# Editing a nanobody against molybdopterin synthase sulfur carrier subunit

The target is the molybdopterin synthase sulfur carrier subunit from Cyanobacteriota.

Target sequence: MSNSSITITVKLFAAFSEAYGVSELTLELPPETPVSEVLERSIAQYPQLEQWRDRTRFGVNLEFVSPDTILTDGDEVVLIPPVSGG

Starting nanobody: EVQLVESGGGVVQPGRSLRLSCAASGFPIRHSGMHWVRQAPGKGLEWIGNIFIIGHTAYNPSLKSLVTISRDDSTNTLYLQMNSLRAEDTAIYYCAKEEPVPIGIVIRYYPGYWGKGTLVTVSS

The two are predicted to dock like this:
């Protein structure tokens, strides 16, 4: 379905960048995608990331946001893992 | 192996409601975006809506008041509720699973796995 998707950039750190093997991704997602969906799609692809689900914070365009924040085309998303002792 | 099996189609009178089911196997349904799409006789594919992994839904604006998508994670089943059916809703209804398609650092989420569809005929 053309013109019904958004394109976002995801910056990846720590366990996320290790899982994906890159530090940055571009995702093409359906309209109205909430930011927490990015985390859930990552966990679906790399199940070891599940341990970080409840402790990951979200940034959109350099601001911390709630998990329900709706993404728009061109947004830059950061998945911010905890500073971990493990 | 990913398999999707739609059911619940048939002949229904105008004005009635109908719930379609999509039984998924080979993956946990809650781990993927899922879509409903339909194709009326002689027409192209029409996207109905989707449900996100987190459980939120989005819909084709022209159908939004008529349809509801839901998911039962414990039975691995996707549902489409359709209300106030009209003759123009006659179509084959498909469920589809998103597939990540990586192209370098771009990941495109595309409905890559489809069921065979279930026919709904709205007729008096």
């Amino acid at each position: 379905m053309s013109n019904s998707s958004i394109t976002i950039t995801v910056k990846l750190f720590a366990a996320f960048s290790e899982a994906y093997g890159v530090s940055e991704l571009t995702l093409e997602l359906p309209p109205e995608t909430p930011v927490s969906e990015v985390l859930e799609r990552s966990i679906a692809q790399y199940p070891q990331l599940e341990q970080w689900r409840d402790r990951t914070r979200f940034g959109v365009n350099l601001e911390f946001v709630s998990p329900d924040t709706i993404l728009t085309d061109g947004d830059e998303v950061v998945l911010i893992p905890p500073v971990s002792g493990g | 192996e990913v398999q999707l099996v739609e059911s619940g189609g048939g002949v229904v009178q105008p004005g009635r409601s109908l719930r379609l089911s999509c039984a998924a196997s080979g993956f946990p349904i809650r781990h993927s975006g899922m879509h409903w799409v339909r194709q009326a006789p002689g027409k192209g594919l029409e996207w109905i809506g989707n449900i996100f992994i987190i459980g939120h839904t989005a819909y084709n604006p022209s159908l939004k008041s008529l349809v509801t998508i839901s998911r039962d994670d414990s039975t691995n089943t996707l549902y489409l509720q359709m209300n106030s059916l009209r003759a123009e809703d006659t179509a084959i209804y498909y469920c589809a699973k998103e597939e990540p398609v990586p192209i370098g650092i771009v990941i495109r989420y595309y409905p890559g796995y489809w069921g065979k569809g279930t026919l709904v005929t709205v007729s008096s």

Every structure and binding outcome here comes from computation, and none from experimental measurement.

## Round 1: V106N

Effect on affinity, V106N: essentially none expected. In the binder's CDR3, V106 rests against target T26, and asparagine replaces that contact with a hydrogen bond to the same residue. Threonine offers both a methyl and a hydroxyl group, so it plausibly accepts either kind of neighbour. The starting design remains the current lead.

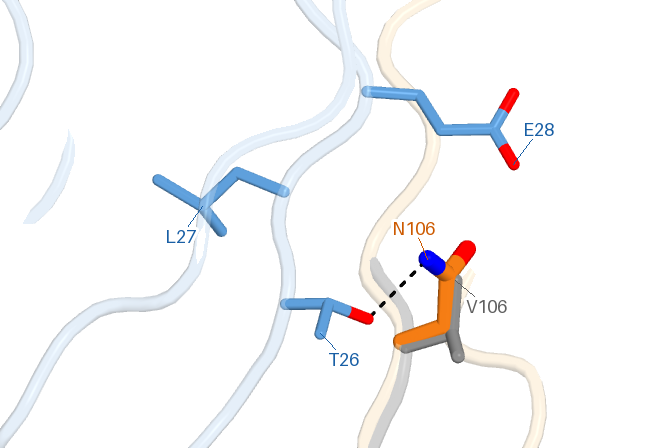
V106N beside target T26, L27 and E28, with the old side chain gray, the new one orange and target residues blue. These views use one predicted model apiece and draw its polar contacts as dashes; a bond that most other predictions lack is treated as absent in the text.

## Round 2: F52S

Computed for F52S: far weaker binding to the target. The CDR2 residue F52 lies across target P30, E32, T33 and P34 in a loop and reaches E37 in the adjoining helix. With serine, the nanobody has no reliable placement. A small polar side chain probably cannot cover the surface that the ring does. F52 stays.

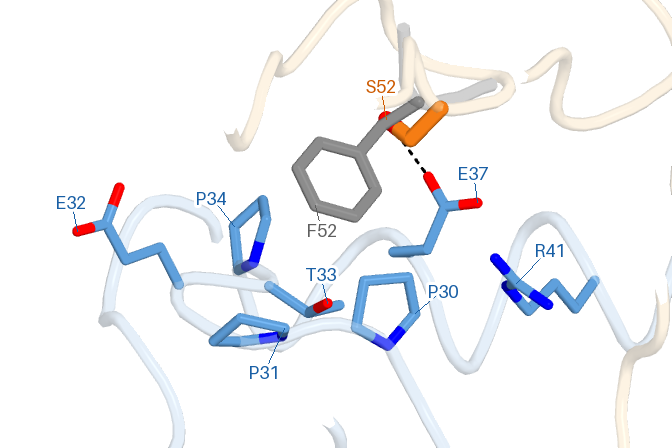
F52S with target P30 through P34, E37 and R41.

## Round 3: I53W

Engineered into the current lead, I53W is predicted to loosen binding greatly. I53, also in CDR2, hydrogen-bonds through its backbone to target E37 and fits against E37, E40 and R41 on the helix. The variant yields no trustworthy complex. The carbon stems of these charged residues may form a seat that suits isoleucine but not a broad indole. The edit is dropped.

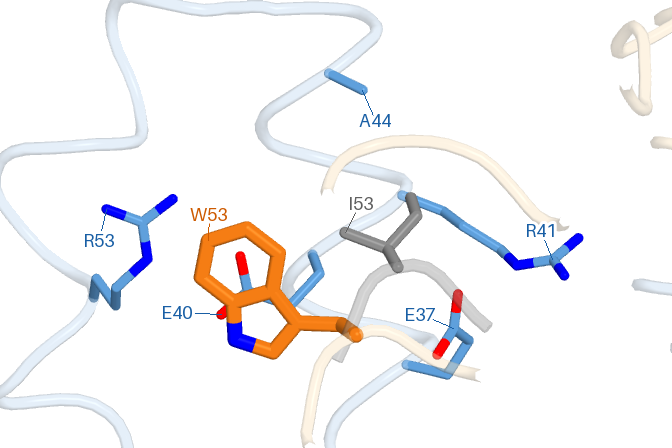
I53W with target E37, E40, R41, A44 and R53.

## Round 4: I107W/Y109N

Predicted effect on affinity, I107W/Y109N: detrimental. In CDR3, W107 keeps the isoleucine's backbone pairing with target T26 and E28 and its contact with L25 and L27, while also reaching Y20 and Q45. Binder Y109 pairs its backbone with target E28 and leans on L29 and R41. N109 instead hydrogen-bonds to R41 and the E28 backbone, without that packing. Losing the ring may be the cost, but the edits are not separated. Neither is kept.

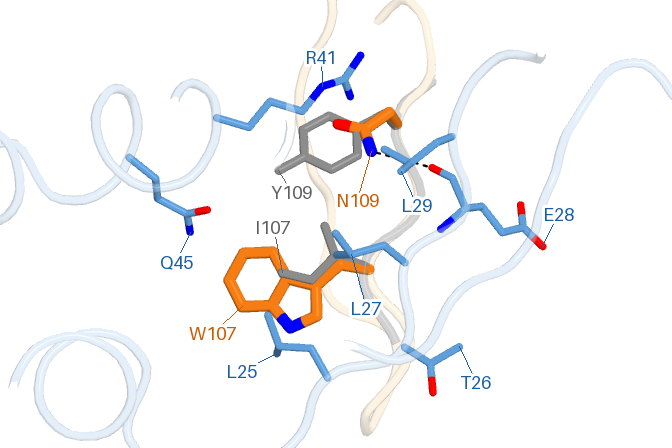
I107W/Y109N with target L25 through L29, R41 and Q45.

## Round 5: E98Q/I107R

Computed for E98Q/I107R: much weaker binding, with no dependable bound arrangement. Glutamine removes the charge behind the salt bridge from CDR3 residue E98 to target R41. Arginine puts a charge where binder I107 meets the nonpolar target residues L25 and L27. Either change could be responsible, and both are discarded.

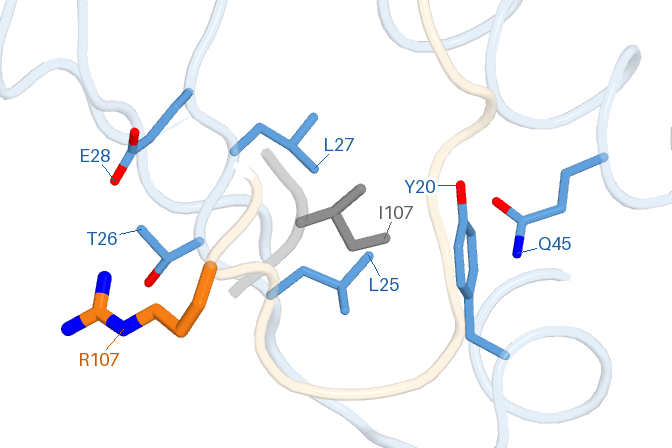
I107R laid onto the earlier design's pose, with target Y20, L25 through E28 and Q45.

## Round 6: I105N

Built into the current lead, I105N tightens predicted binding. This CDR3 position makes a backbone hydrogen bond with the backbone of target T26 both before and after the edit, so the contacts do not explain the gain. One possibility is that an amide suits the edge of this strand better than an isoleucine with nothing to pack against. The I105N variant becomes the current lead.

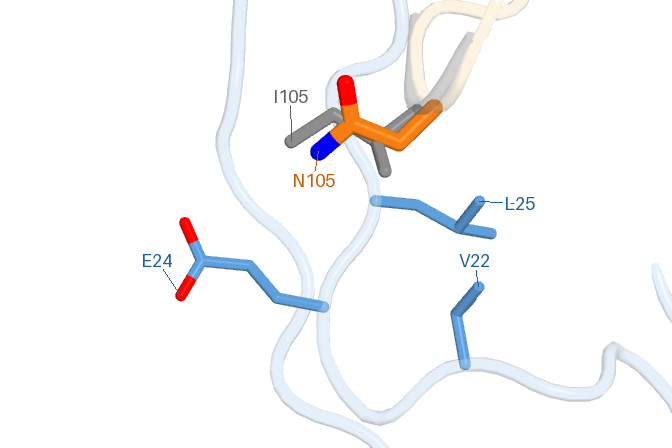
I105N with target V22, E24 and L25.

## Round 7: H56Y/V106T

Effect on affinity, H56Y/V106T: little or none expected. CDR2 residue H56 only grazes target P34 and D68, whereas tyrosine settles against both. Binder T106 contacts target T26 as the similarly shaped valine does. The added packing brings no net benefit in this pair, and the current lead is unchanged.

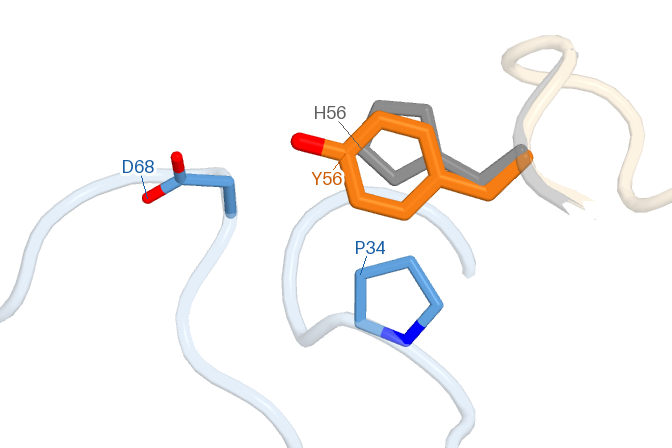
H56Y with target P34 and D68.

## Round 8: F52M/Y109G

Computed for F52M/Y109G: far weaker binding. No convincing complex emerges. Methionine replaces the flat ring lying on the target loop around P30 and P34 with a flexible chain. Glycine removes the side chain that meets target L29 and R41, and may loosen the CDR3 backbone. The damage cannot be divided between them, and neither is carried forward.

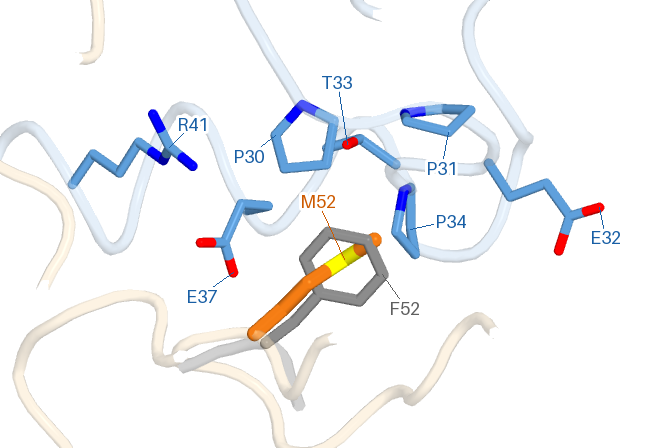
F52M with target P30 through P34, E37 and R41.

## Round 9: I54W/V106S

Introduced into the current lead, I54W/V106S is expected to loosen binding sharply. CDR2 residue I54 sits against target P34 and E40, with a backbone hydrogen bond to E37, while binder V106 touches target T26. The variant cannot be placed with confidence. Because position 106 has tolerated asparagine and threonine, the bulk of W54 is the likelier cause, though it is not tested alone. The pair is dropped.

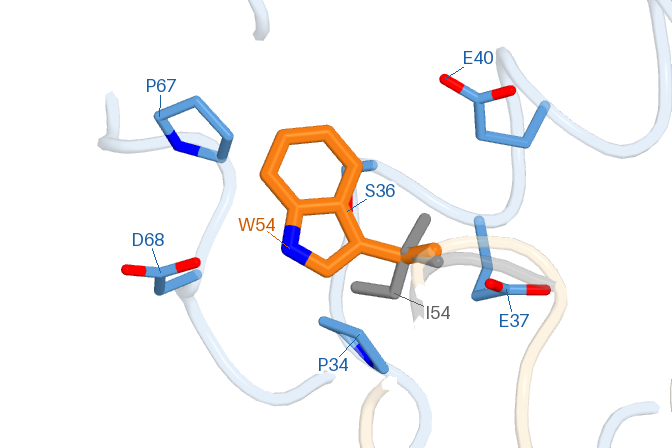
I54W with target P34, S36, E37, E40, P67 and D68.

## Round 10: F52Y

Predicted effect on affinity, F52Y: strongly detrimental. Tyrosine adds only a hydroxyl to the ring that contacts target P30, E32, T33, P34 and E37, yet the binding geometry becomes uncertain. The site may lack room or a hydrogen-bond partner for that group. Together with F52S, this suggests a need for both the size and the nonpolar character of phenylalanine, which stays.

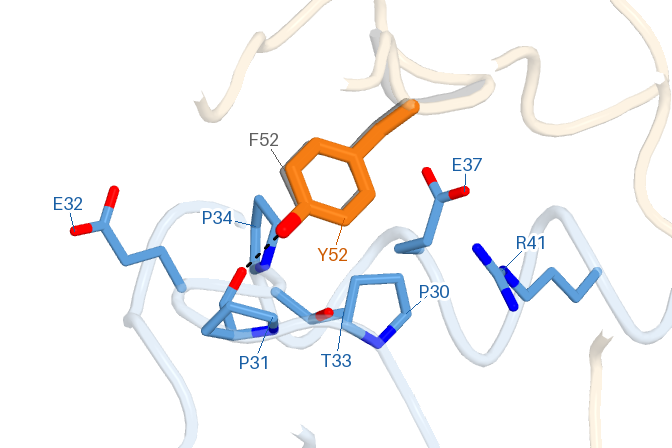
F52Y with target P30 through P34, E37 and R41.

## Round 11: M34L

Computed for M34L: essentially unaltered binding. Neither methionine nor leucine at this CDR1 position makes a lasting contact with the target. An exchange of similarly sized hydrophobic residues off the contact surface fits a neutral result. The current lead keeps M34.

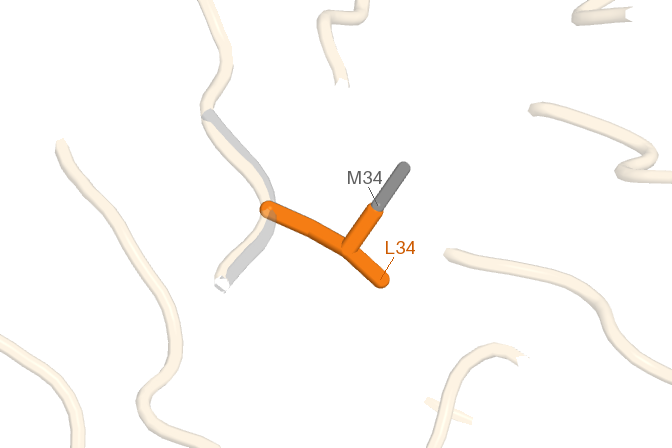
M34L in the binder, with no target residue near enough to draw.

## Round 12: H56D/R108K

Engineered into the current lead, H56D/R108K roughly preserves modelled binding. Binder H56 brushes target P34 and D68, and aspartate brushes only P34. In CDR3, K108 still lies against target E28 but lacks the arginine's salt bridge to it. Elsewhere, binder W47 gains contact with target S2, and binder I54 with target S36. The salt bridge may be dispensable, or these gains may offset its loss. Neither edit is adopted.

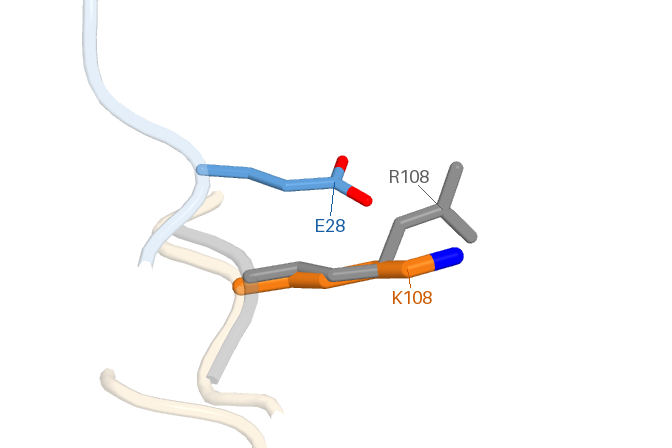
R108K with target E28.

## Round 13: I54V/V101E

Predicted effect on affinity, I54V/V101E: strongly beneficial. V54 retains the backbone hydrogen bond to target E37, and its packing shifts from target P34 and E40 to S36 and E40. Binder H56 now settles onto P34. CDR3 position 101 has no persistent target contact as either valine or glutamate. Target E28 meanwhile loses its salt bridge with binder R108 and its backbone pairing with binder Y109.

The smaller valine may let CDR2 seat more comfortably, and glutamate may suit an exposed position. However, the contacts do not clearly account for so large a gain, and neither edit is isolated. Both join I105N in the current lead.

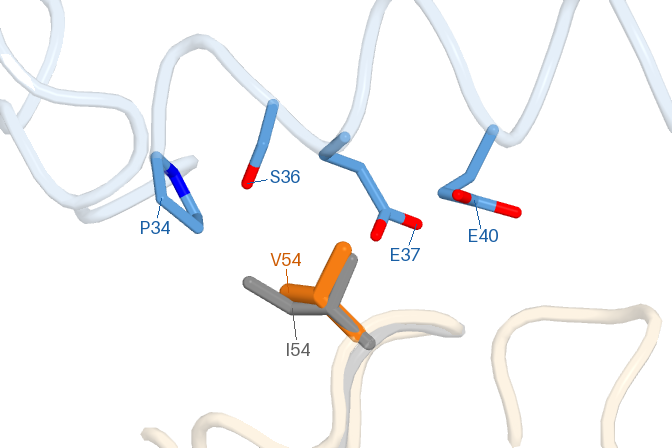
I54V with target P34, S36, E37 and E40.

## Round 14: I53V/A58L

Computed for I53V/A58L: much weaker binding. V53 keeps the backbone hydrogen bond to target E37 and the packing against E37 and E40, but no longer reaches R41. Also in CDR2, L58 extends the alanine's contact with target E32 to include P31. Binder Y109 regains its backbone pairing with target E28, while binder N105 loses a hydrogen bond that the current lead makes to the target E24 backbone. Shortening residue 53 or crowding the loop with leucine could each explain the decline. Both edits are set aside.

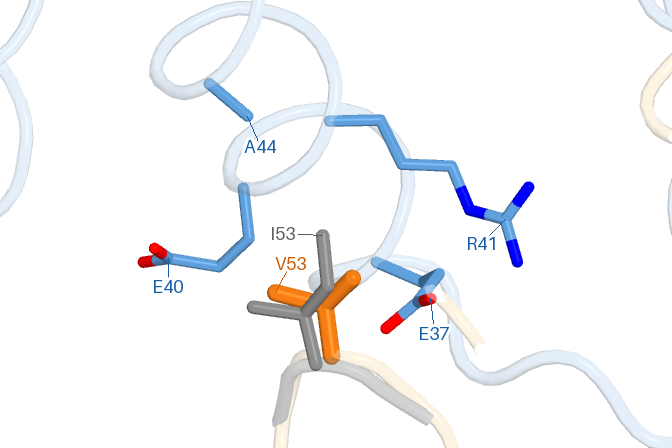
I53V with target E37, E40, R41 and A44.

## Round 15: M34L/P111L

Added to the current lead, M34L/P111L is predicted to tighten binding. CDR3 residue P111 has only a glancing contact with target M1, and neither new leucine touches the target consistently, so direct contacts offer no explanation. M34L alone is neutral in an earlier background, which points tentatively to P111L or to the combination. Removing proline's backbone constraint might help CDR3 settle. Both edits enter the current lead.

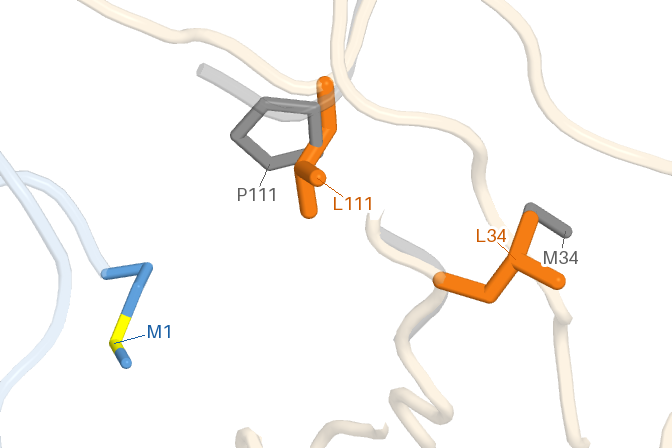
P111L and M34L with target M1.

## Round 16: E98D/R108N

Expected effect on affinity, E98D/R108N: detrimental. D98 maintains the salt bridge to target R41 despite its shorter reach. N108 still touches target E28 but cannot form the salt bridge that R108 again makes in the current lead. Binder I107 gains contact with target Y20, and binder H56 loses a hydrogen bond to target E32. Rounds 12 and 13 lose the R108 bridge without a net penalty, so that loss alone is a doubtful explanation, and the shorter acid may also shift the fit. Neither edit is kept.

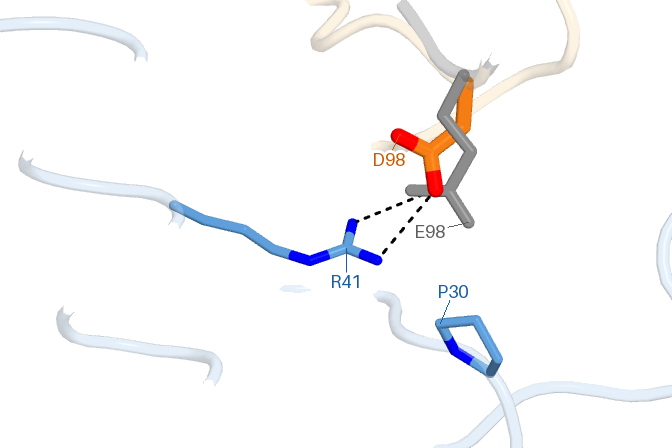
E98D with target P30 and R41.

## Final design: M34L/I54V/V101E/I105N/P111L

The best design overall is the lead from round 15. Its predicted binding is far better than that of the starting nanobody, and its interface is modelled with confidence.

Final sequence: EVQLVESGGGVVQPGRSLRLSCAASGFPIRHSGLHWVRQAPGKGLEWIGNIFIVGHTAYNPSLKSLVTISRDDSTNTLYLQMNSLRAEDTAIYYCAKEEPEPIGNVIRYYLGYWGKGTLVTVSS

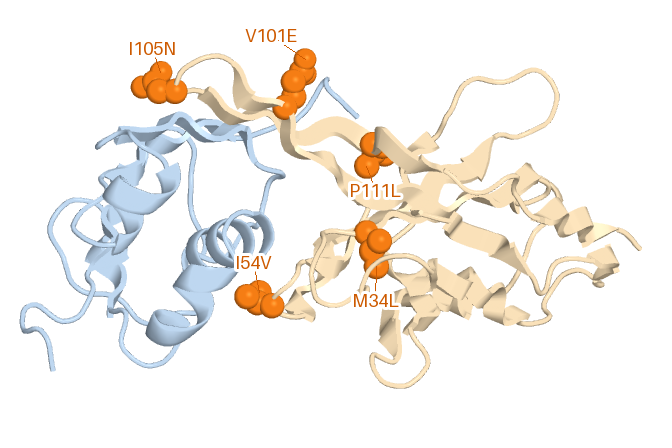
The whole final complex, with the target pale blue, the binder pale orange and the side chains that differ from the start as orange spheres.

## What this target wants from a binder

The predictions favor a closely fitted CDR2 over the target's P30 to P34 loop and the helix that follows. Binder position 52 wants phenylalanine, with neither serine nor tyrosine serving as a substitute. Isoleucine at 53 and valine at 54 supply compact, branched hydrophobic side chains while their backbones hydrogen-bond to target E37. Binder H56 and A58 add contacts around target E32, although position 56 appears tolerant of change.

In CDR3, the models favor backbone pairing with the target strand at T26 and E28. Binder N105 offers a polar side chain near the target E24 backbone, I107 covers target L25 and L27, and the Y109 ring lies against target L29 and R41. Binder E98 supplies the countercharge to R41. The preferences at 98, 107 and 109 are less certain because they rest on paired edits. Position 106 accepts asparagine or threonine, and 108 accepts lysine in the pair tested.

The predictions argue against tryptophan at binder position 53 and probably 54, and against combinations that shorten I53, strip the ring from Y109, alter E98 or put a charge at 107. They also reward attention beyond the contact surface: E101, L34 and L111 all arrive in favorable pairs without steadily touching the target, whereas extra contacts alone do not ensure tighter computed binding.